Scientist: The target is a CheW-like domain-containing protein from Desulfofustis: MTDTKTERQSAAAPSLDRLVQEIDDSLSEAADPQASQLGSSLVAGMERGKKGDSYILVAIGSGRLAVFLKDVVEVGDLPAVTWLPKVPDWVLGITNVRGEIVSVVDLPRFLKWPVDSSLRSGRMIILQHRDVKAAVQIESVLGMYRKTEQSEMVSGGPRLLGKNIEALPHGLTIDEQVFYVLDCRAMMTSEHFTGVQHD

The starting design is an 85-residue minibinder: MVEEAEAAGYRIRVTVYIRVNPDETVTFVFPVTITDERGNPSPMDVYVTVPVDYLPPMENVEEAERELRRRVVERLAEILRRRAQ

Modelled complex:
């Protein structure tokens, strides 16, 4: 709503900031006409904290995860990872995300979830619970999903192991695939996880 | 995932990541570096914010990122060519 006027302000100041504004305006104009409508609808109608109704869907090998939107800070490319000695095998190392040092987690290994994962993808999702933040290496983001009353729930965690995986308490059936819901709080507050962070 | 192009003596380099906002929107952030003919880089960011509901479920978000990255590069190149005239 507010920034279509920035083009009128591109007087004789040839700065990259002006270029960015022109690109923003151009991208807005080239967007689906409904994008402008949805943007207005989002601002007007969006409820704060959908109480865990929305998820980001990710793939790690054959594994499919649904991660609550509220637990995700960022999705993007995984920067170069610096290996660390004397850490558990589920810690891939640390990485620098635009000046912030973040631990990088091999989530299937942490969970002992035997998904067929050649984690050679350079993608990540950054999770946060309270003051604990970690990057999780993923293969891809498959989309976003809003849970409804019609959503089909799967009781219990993955059946791949025969053992209970605490941070994967249940799943959702989406397009005939099961996406296991990651309990990010349980994961990031567990002794297994916090023992490494505090030793 | 980098998109690169050259226009009017400048080299354009664009990447992308997605920031999740508290208000149930997501922002595609495109870090851009424009390097002039002398090799001096000028960094900037391009932002596109959409409601989370705007992204269809089960579509490959990486494909959307690639298309948007390509559009950003094309728009930058077009702008630079116009300014060189």
């Amino acid at each position: 709503m507010t920034d279509t006027k920035t083009e009128r302000q591109s007087a004789a100041a040839p700065s990259l900031d002006r270029l960015v504004q022109e690109i923003d305006d151009s991208l807005s104009e080239a967007a689906d006409p409904q994008a402008s409508q949805l943007g207005s609808s989002l601002v007007a109608g969006m409820e704060r904290g959908k109480k865990g109704d929305s998820y980001i869907l990710v793939a790690i090998g054959s594994g499919r995860l649904a991660v609550f939107l509220k637990d995700v800070v960022e999705v993007g490319d995984l920067p170069a990872v610096t290996w660390l000695p004397k850490v558990p095998d589920w810690v891939l190392g640390i990485t620098n995300v635009r000046g912030e040092i973040v631990s990088v987690v091999d989530l299937p290994r942490f969970l002992k979830w035997p998904v067929d994962s050649s984690l050679r993808s350079g993608r990540m999702i950054i999770l946060q619970h309270r003051d604990v933040k970690a990057a999780v290496q993923i293969e891809s983001v498959l989309g976003m999903y809003r849970k409804t009353e019609q959503s089909e729930m799967v009781s219990g965690g993955p059946r791949l192991l025969g053992k209970n995986i605490e941070a994967l308490p249940h799943g959702l059936t989406i397009d005939e695939q099961v996406f296991y819901v990651l309990d990010c709080r349980a994961m990031m507050t567990s002794e297994h996880f916090t023992g490494v962070q505090h030793d | 995932m980098v998109e690169e192009a050259e226009a009017a003596g400048y080299r354009i380099r664009v990447t992308v990541y997605i920031r999740v906002n508290p208000d149930e929107t997501v922002t595609f952030v495109f870090p851009v570096t424009i390097t002039d003919e002398r090799g001096n880089p000028s960094p900037m960011d391009v932002y596109v914010t959409v409601p989370v509901d705007y992204l269809p479920p089960m579509e490959n978000v990486e494909e959307a990122e690639r298309e948007l990255r390509r559009r950003v590069v094309e728009r930058l190149a077009e702008i630079l060519r116009r300014r060189a005239q």

Where do they meet?

Colleague: The binder's second strand pairs with the target backbone at Val73 and Val75. Its first helix rests against target Leu69 and Met144, and its second reaches target Arg123, Ile23 and Leu27. All structures and binding outcomes here are computed, not measured.

Scientist: The first round tries Glu65Asp in the binder's second helix, where glutamate forms a salt bridge with target Arg123. Does it at least match the start?

Colleague: No, predicted binding falls far short. Aspartate keeps the bridge, but the binder shifts and its Glu62 loses its own bridge to that arginine. The shorter side chain may reach only by displacing its neighbours.

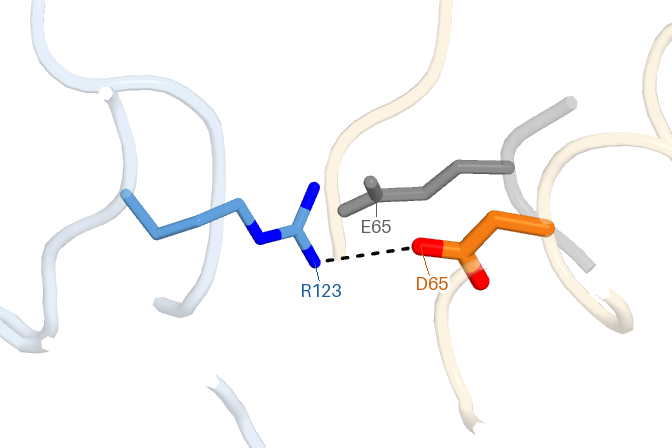
Glu65Asp beside target Arg123, with the old side chain gray, the new one orange and target residues blue. Throughout, dashed lines are the polar contacts of just the one model drawn; the text follows the consensus of the predictions, so the two can differ.

Scientist: Binder Tyr17, in the second strand, lies against target Glu74 and Arg98 and hydrogen-bonds to the latter. Which way does binding move with Tyr17Asp?

Colleague: Sharply downward, in the prediction. The binder cannot be placed reliably, so I can only infer that losing the ring and putting an acid near target Glu74 is costly.

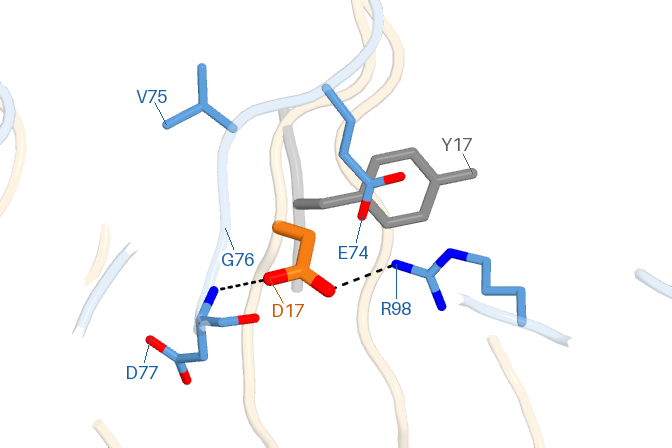
Tyr17Asp with target Glu74, Asp77 and Arg98.

Scientist: Back at the glutamate bridging to target Arg123, is binding diminished by Glu65Tyr?

Colleague: Yes, predicted binding is greatly diminished, and no dependable arrangement emerges. Taken with the aspartate result, this suggests the position needs both glutamate's charge and its reach.

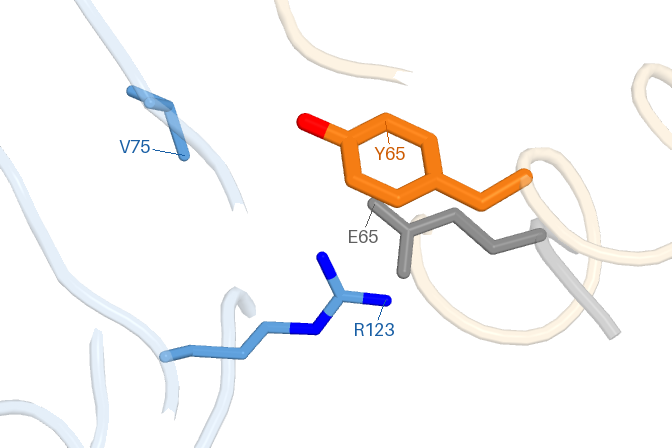
Glu65Tyr with target Val75 and Arg123.

Scientist: Is Tyr17Arg, replacing the ring beside target Glu74 and Arg98, a favourable mutation?

Colleague: No, it is predicted to be unfavourable. The arginine still touches target Arg98, bringing two positive charges together, and the binder moves. Both charged replacements suggest that a neutral ring suits this spot better.

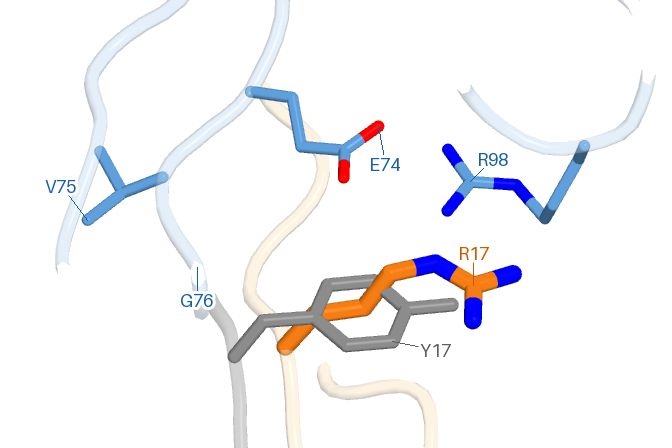
Tyr17Arg with target Glu74 and Arg98.

Scientist: Binder Val61, in the second helix, sits against target Val141. Would switching to Val61Ala improve things?

Colleague: No, it is a predicted setback. Alanine only grazes that valine, and the binder repositions. Its Tyr47 gains contacts, but these apparently cannot replace the lost hydrophobic packing.

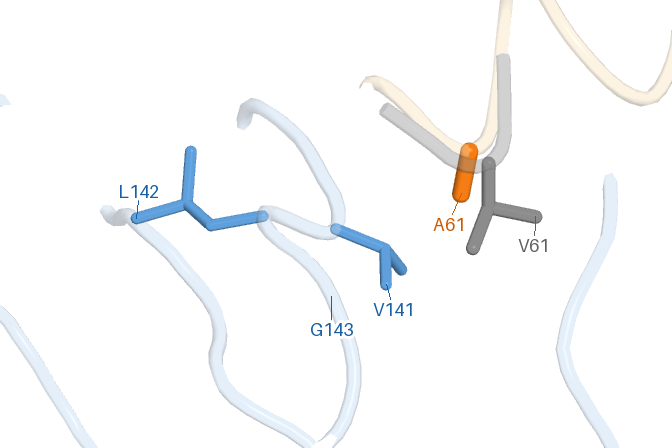
Val61Ala with target Val141, Leu142 and Gly143.

Scientist: Binder Met44, in the fourth strand, has no consistent target contact. Is Met44Val at least as good as the running best?

Colleague: Yes, it roughly matches it in predicted binding. Valine meets target Leu38, and binder Tyr54 gains a hydrogen bond with target Ser15. Neither brings a clear benefit, so methionine stays.

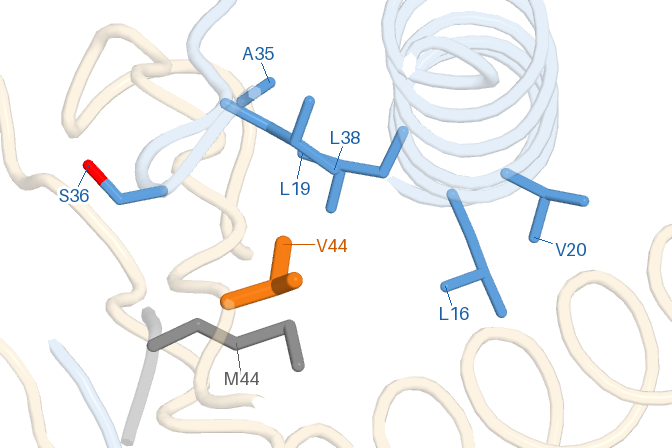
Met44Val with target Leu19, Ser36 and Leu38.

Scientist: Binder Glu62, in the second helix, touches target Ser140 and bridges to target Arg123. Where does Glu62Tyr take binding?

Colleague: Downward, by prediction. Tyrosine leans on the arginine but cannot form a salt bridge, which probably accounts for the loss.

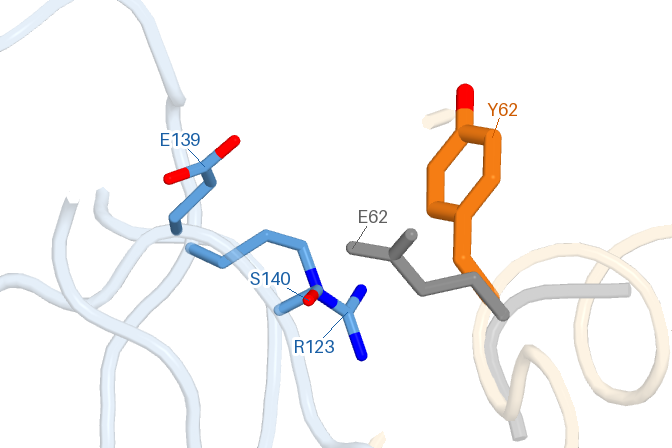
Glu62Tyr with target Arg123, Glu139 and Ser140.

Scientist: Does Glu62Val, replacing that same partner of target Arg123 and Ser140, diminish binding?

Colleague: Yes, modelled binding is diminished. Valine makes no lasting contact, and the binder shifts. Both replacements point to a preference for an acid here.

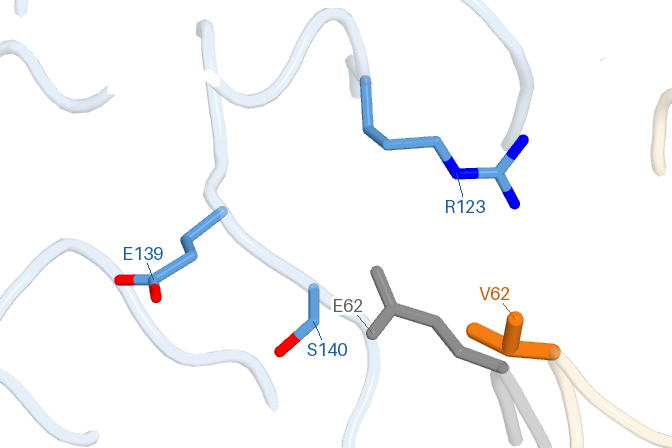
Glu62Val with target Arg123, Glu139 and Ser140.

Scientist: Met1, at the binder's tip, hydrogen-bonds through its backbone to target Asp77. Is Met1Tyr favourable?

Colleague: It is predicted to be neutral and is not kept. The binder moves but the bond survives, presumably because it needs no particular side chain.

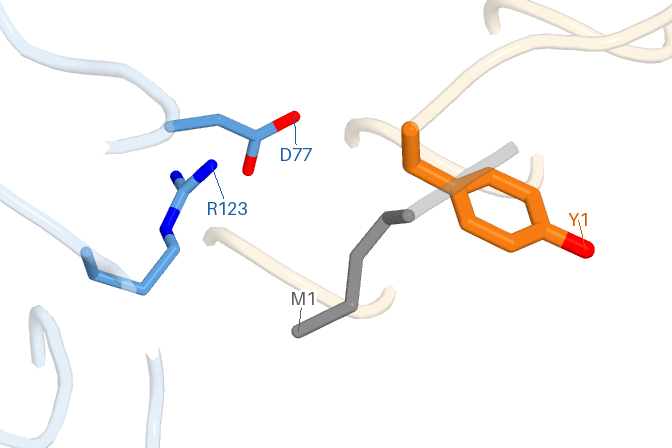
Met1Tyr with target Asp77 and Arg123.

Scientist: Binder Ile18, in the second strand, pairs backbone to backbone with target Val75. Would Ile18Leu improve on the running best?

Colleague: Yes, it is a predicted improvement and is carried forward. Leucine makes the same bond, so the contacts do not explain the gain.

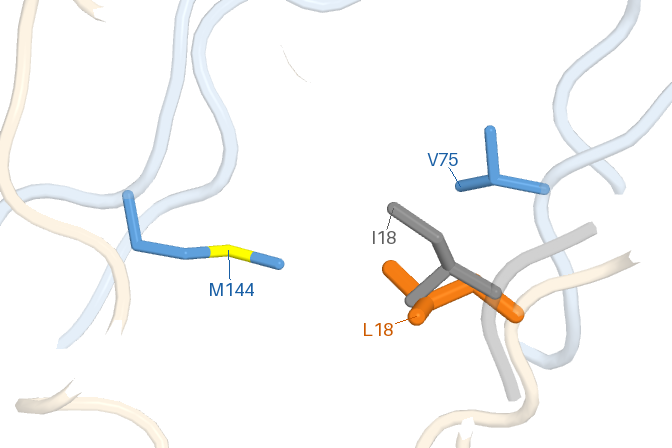
Ile18Leu with target Val75 and Met144.

Scientist: In this new running best, Glu24 in the binder's third strand forms a salt bridge with target Arg146. Does Glu24Ser clear the raised bar?

Colleague: No, its predicted binding falls short. Serine has no stable partner, and binder Val20 loses its packing against target Val73. A short, neutral side chain probably cannot stand in for the charge pair.

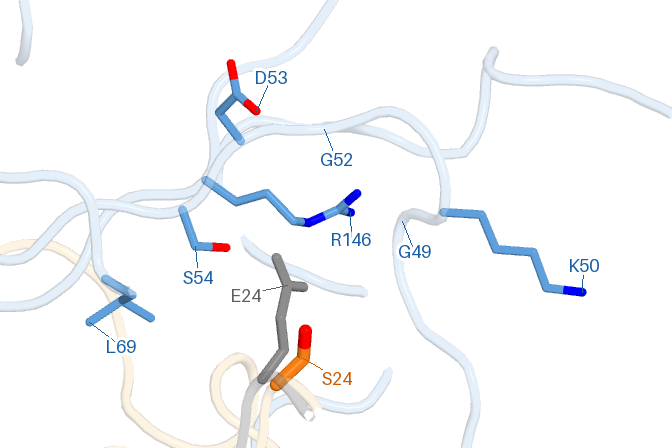
Glu24Ser with target Lys50, Ser54, Leu69 and Arg146.

Scientist: Binder Glu59, in the loop between the helices, shares a backbone hydrogen bond with target Leu142. Which way does binding move with Glu59Arg?

Colleague: Upward, in the prediction, so it joins Ile18Leu in the running best. The backbone now bonds to both target Leu142 and Gly143, and binder Tyr54 meets target Pro14. A better-seated loop may outweigh the cost to binder Glu62, which loses its salt bridge and nears the like charge of target Asp77.

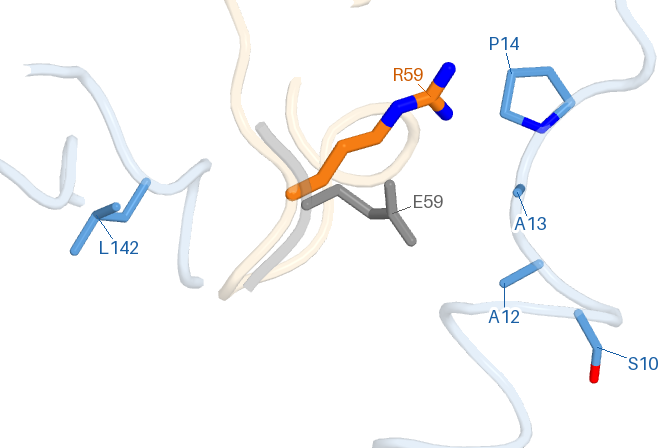
Glu59Arg with target Pro14 and Leu142.

Scientist: Binder Leu68, in the second helix, nestles against target Leu16, Leu19 and Ile23. Is binding diminished with Leu68Phe?

Colleague: No, computed binding is about the same, and leucine stays. The binder shifts, leaving phenylalanine just brushing target Ala31. The contacts do not explain why the lost packing costs so little.

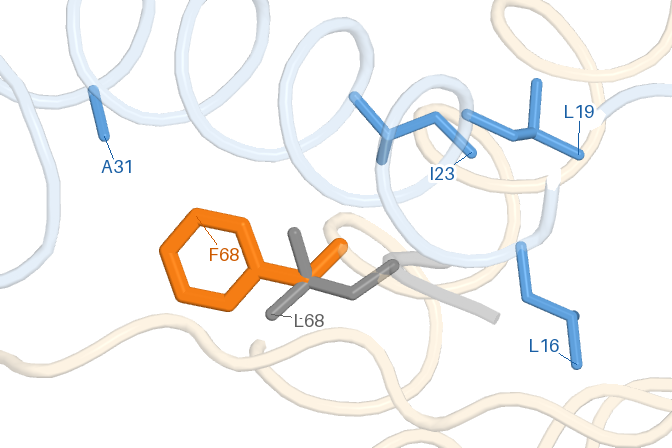
Leu68Phe with target Leu16, Leu19, Ile23 and Ala31.

Scientist: Further along that helix, binder Ile79 rests on target Leu27. Is Ile79Leu a favourable change?

Colleague: The prediction is neither favourable nor harmful, so it is set aside. Leucine hardly reaches target Leu27, while binder Glu62 regains its bridge. The two effects may cancel.

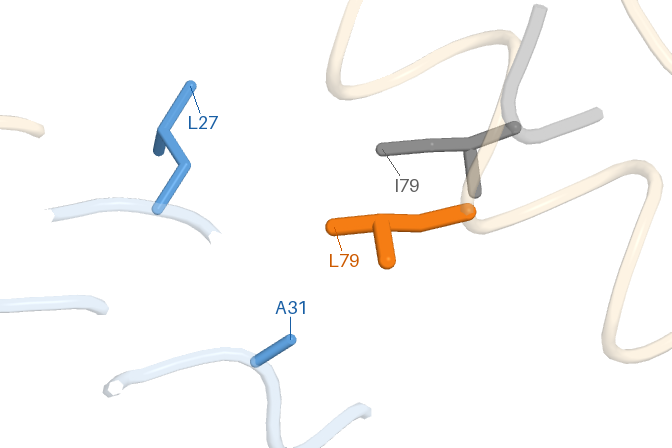
Ile79Leu with target Leu27 and Ala31.

Scientist: Binder Val52, in the first helix, fits against target Leu69 and Met144. Would swapping to Val52Leu help?

Colleague: No, it is a large predicted setback. Leucine keeps only the methionine contact, and backbone hydrogen bonds disappear between binder Leu55 and target Met144 and between binder Met1 and target Asp77. The longer side chain probably fits poorly and disturbs the wider interface.

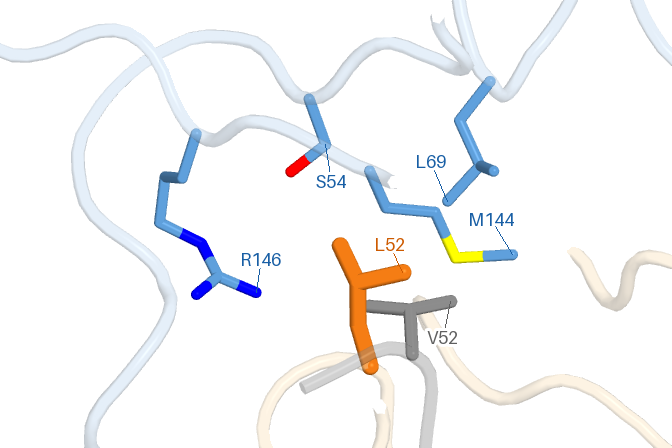
Val52Leu with target Leu69, Met144 and Arg146.

Scientist: Binder Val72, in the second helix, touches target Ile23. Does Val72Lys hold its own against the running best?

Colleague: No, it is predicted to fall short. Lysine lies against target Leu27 instead, the binder shifts, and its Tyr54 and Pro57 lose contacts. A charged side chain probably suits this hydrophobic face of the target helix poorly.

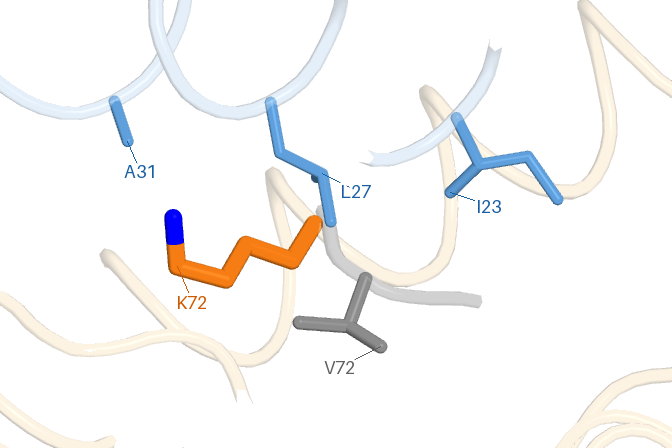
Val72Lys with target Ile23, Leu27 and Ala31.

Scientist: Binder Pro57, in the loop between the helices, contacts target Leu57, Met144, Tyr145 and Ile174. Where does binding go with Pro57Ile?

Colleague: Predicted binding stays roughly flat, and proline remains. Isoleucine only skims target Gly143 and Met144, and binder Met58 loses contacts. Gains elsewhere may compensate: binder Glu62 recovers its bridge, and binder Arg75 hydrogen-bonds to target Ser28.

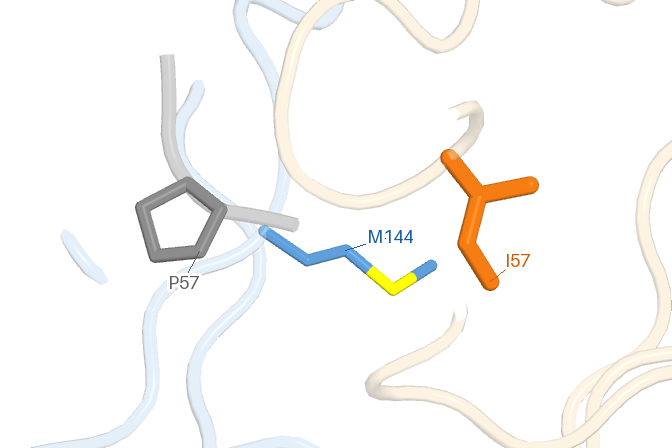
Pro57Ile near target Met144, with the old binder laid onto the new pose.

Scientist: Binder Pro56, ending the first helix, lightly touches target Leu142, Gly143 and Met144. Does Pro56Ile diminish binding?

Colleague: No, predicted binding is enhanced, and the mutation is kept. Isoleucine settles against target Met144, Tyr145 and Arg146. Binder Phe28 also meets target Leu19, and binder Asp45 pairs with the backbone of target Ser36. These fuller contacts plausibly outweigh those lost at binder Leu55 and Pro57.

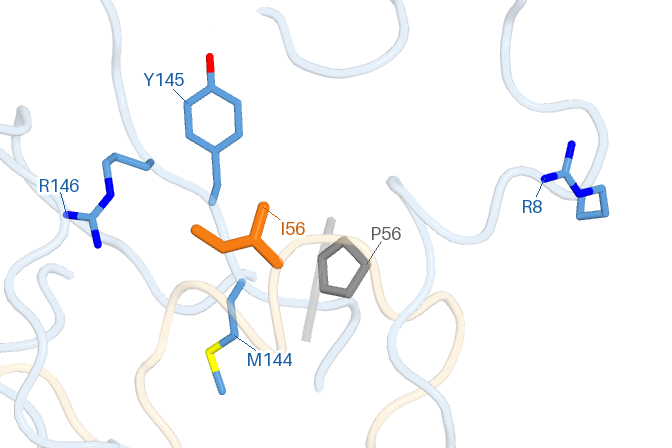
Pro56Ile with target Met144, Tyr145 and Arg146.

Scientist: Which design is best overall?

Colleague: The one carrying Ile18Leu, Pro56Ile and Glu59Arg. It is predicted to bind far better than the start, with a confidently modelled interface: MVEEAEAAGYRIRVTVYLRVNPDETVTFVFPVTITDERGNPSPMDVYVTVPVDYLIPMRNVEEAERELRRRVVERLAEILRRRAQ

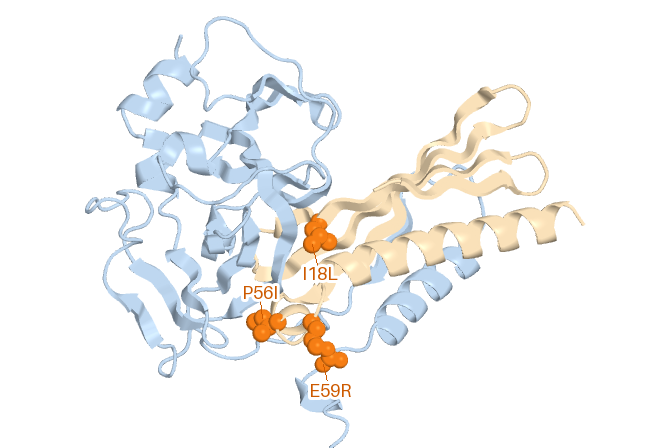
The final complex, with the target pale blue, the binder pale orange and the side chains changed by Ile18Leu, Pro56Ile and Glu59Arg as orange spheres.

Scientist: What does this target want from a binder?

Colleague: The predictions favour backbone pairing supported by well-fitted hydrophobic side chains. Binder Leu18 and Val20 pair with target Val75 and Val73, while the binder's fourth strand runs along target Ser36 to Leu42. On the binder, the preferred packing residues are tyrosine at 17, valine at 52, 61 and 72, and isoleucine at 56. Leucine at 18 and arginine at 59 are also favoured, though neither has a clear side-chain contact to explain it.

Around that packing, the predictions favour binder glutamates facing target arginines: positions 62 and 65 at Arg123, and position 24 at Arg146. Binder positions 1, 44, 57, 68 and 79 each tolerate the one replacement tried.

The changes to avoid in the binder are shortening or neutralising Glu65, removing the acids at 24 or 62, putting charge at 17 or lysine at 72, shrinking Val61 and lengthening Val52. At 52 and 65, a difference of just one carbon is enough for a large predicted loss.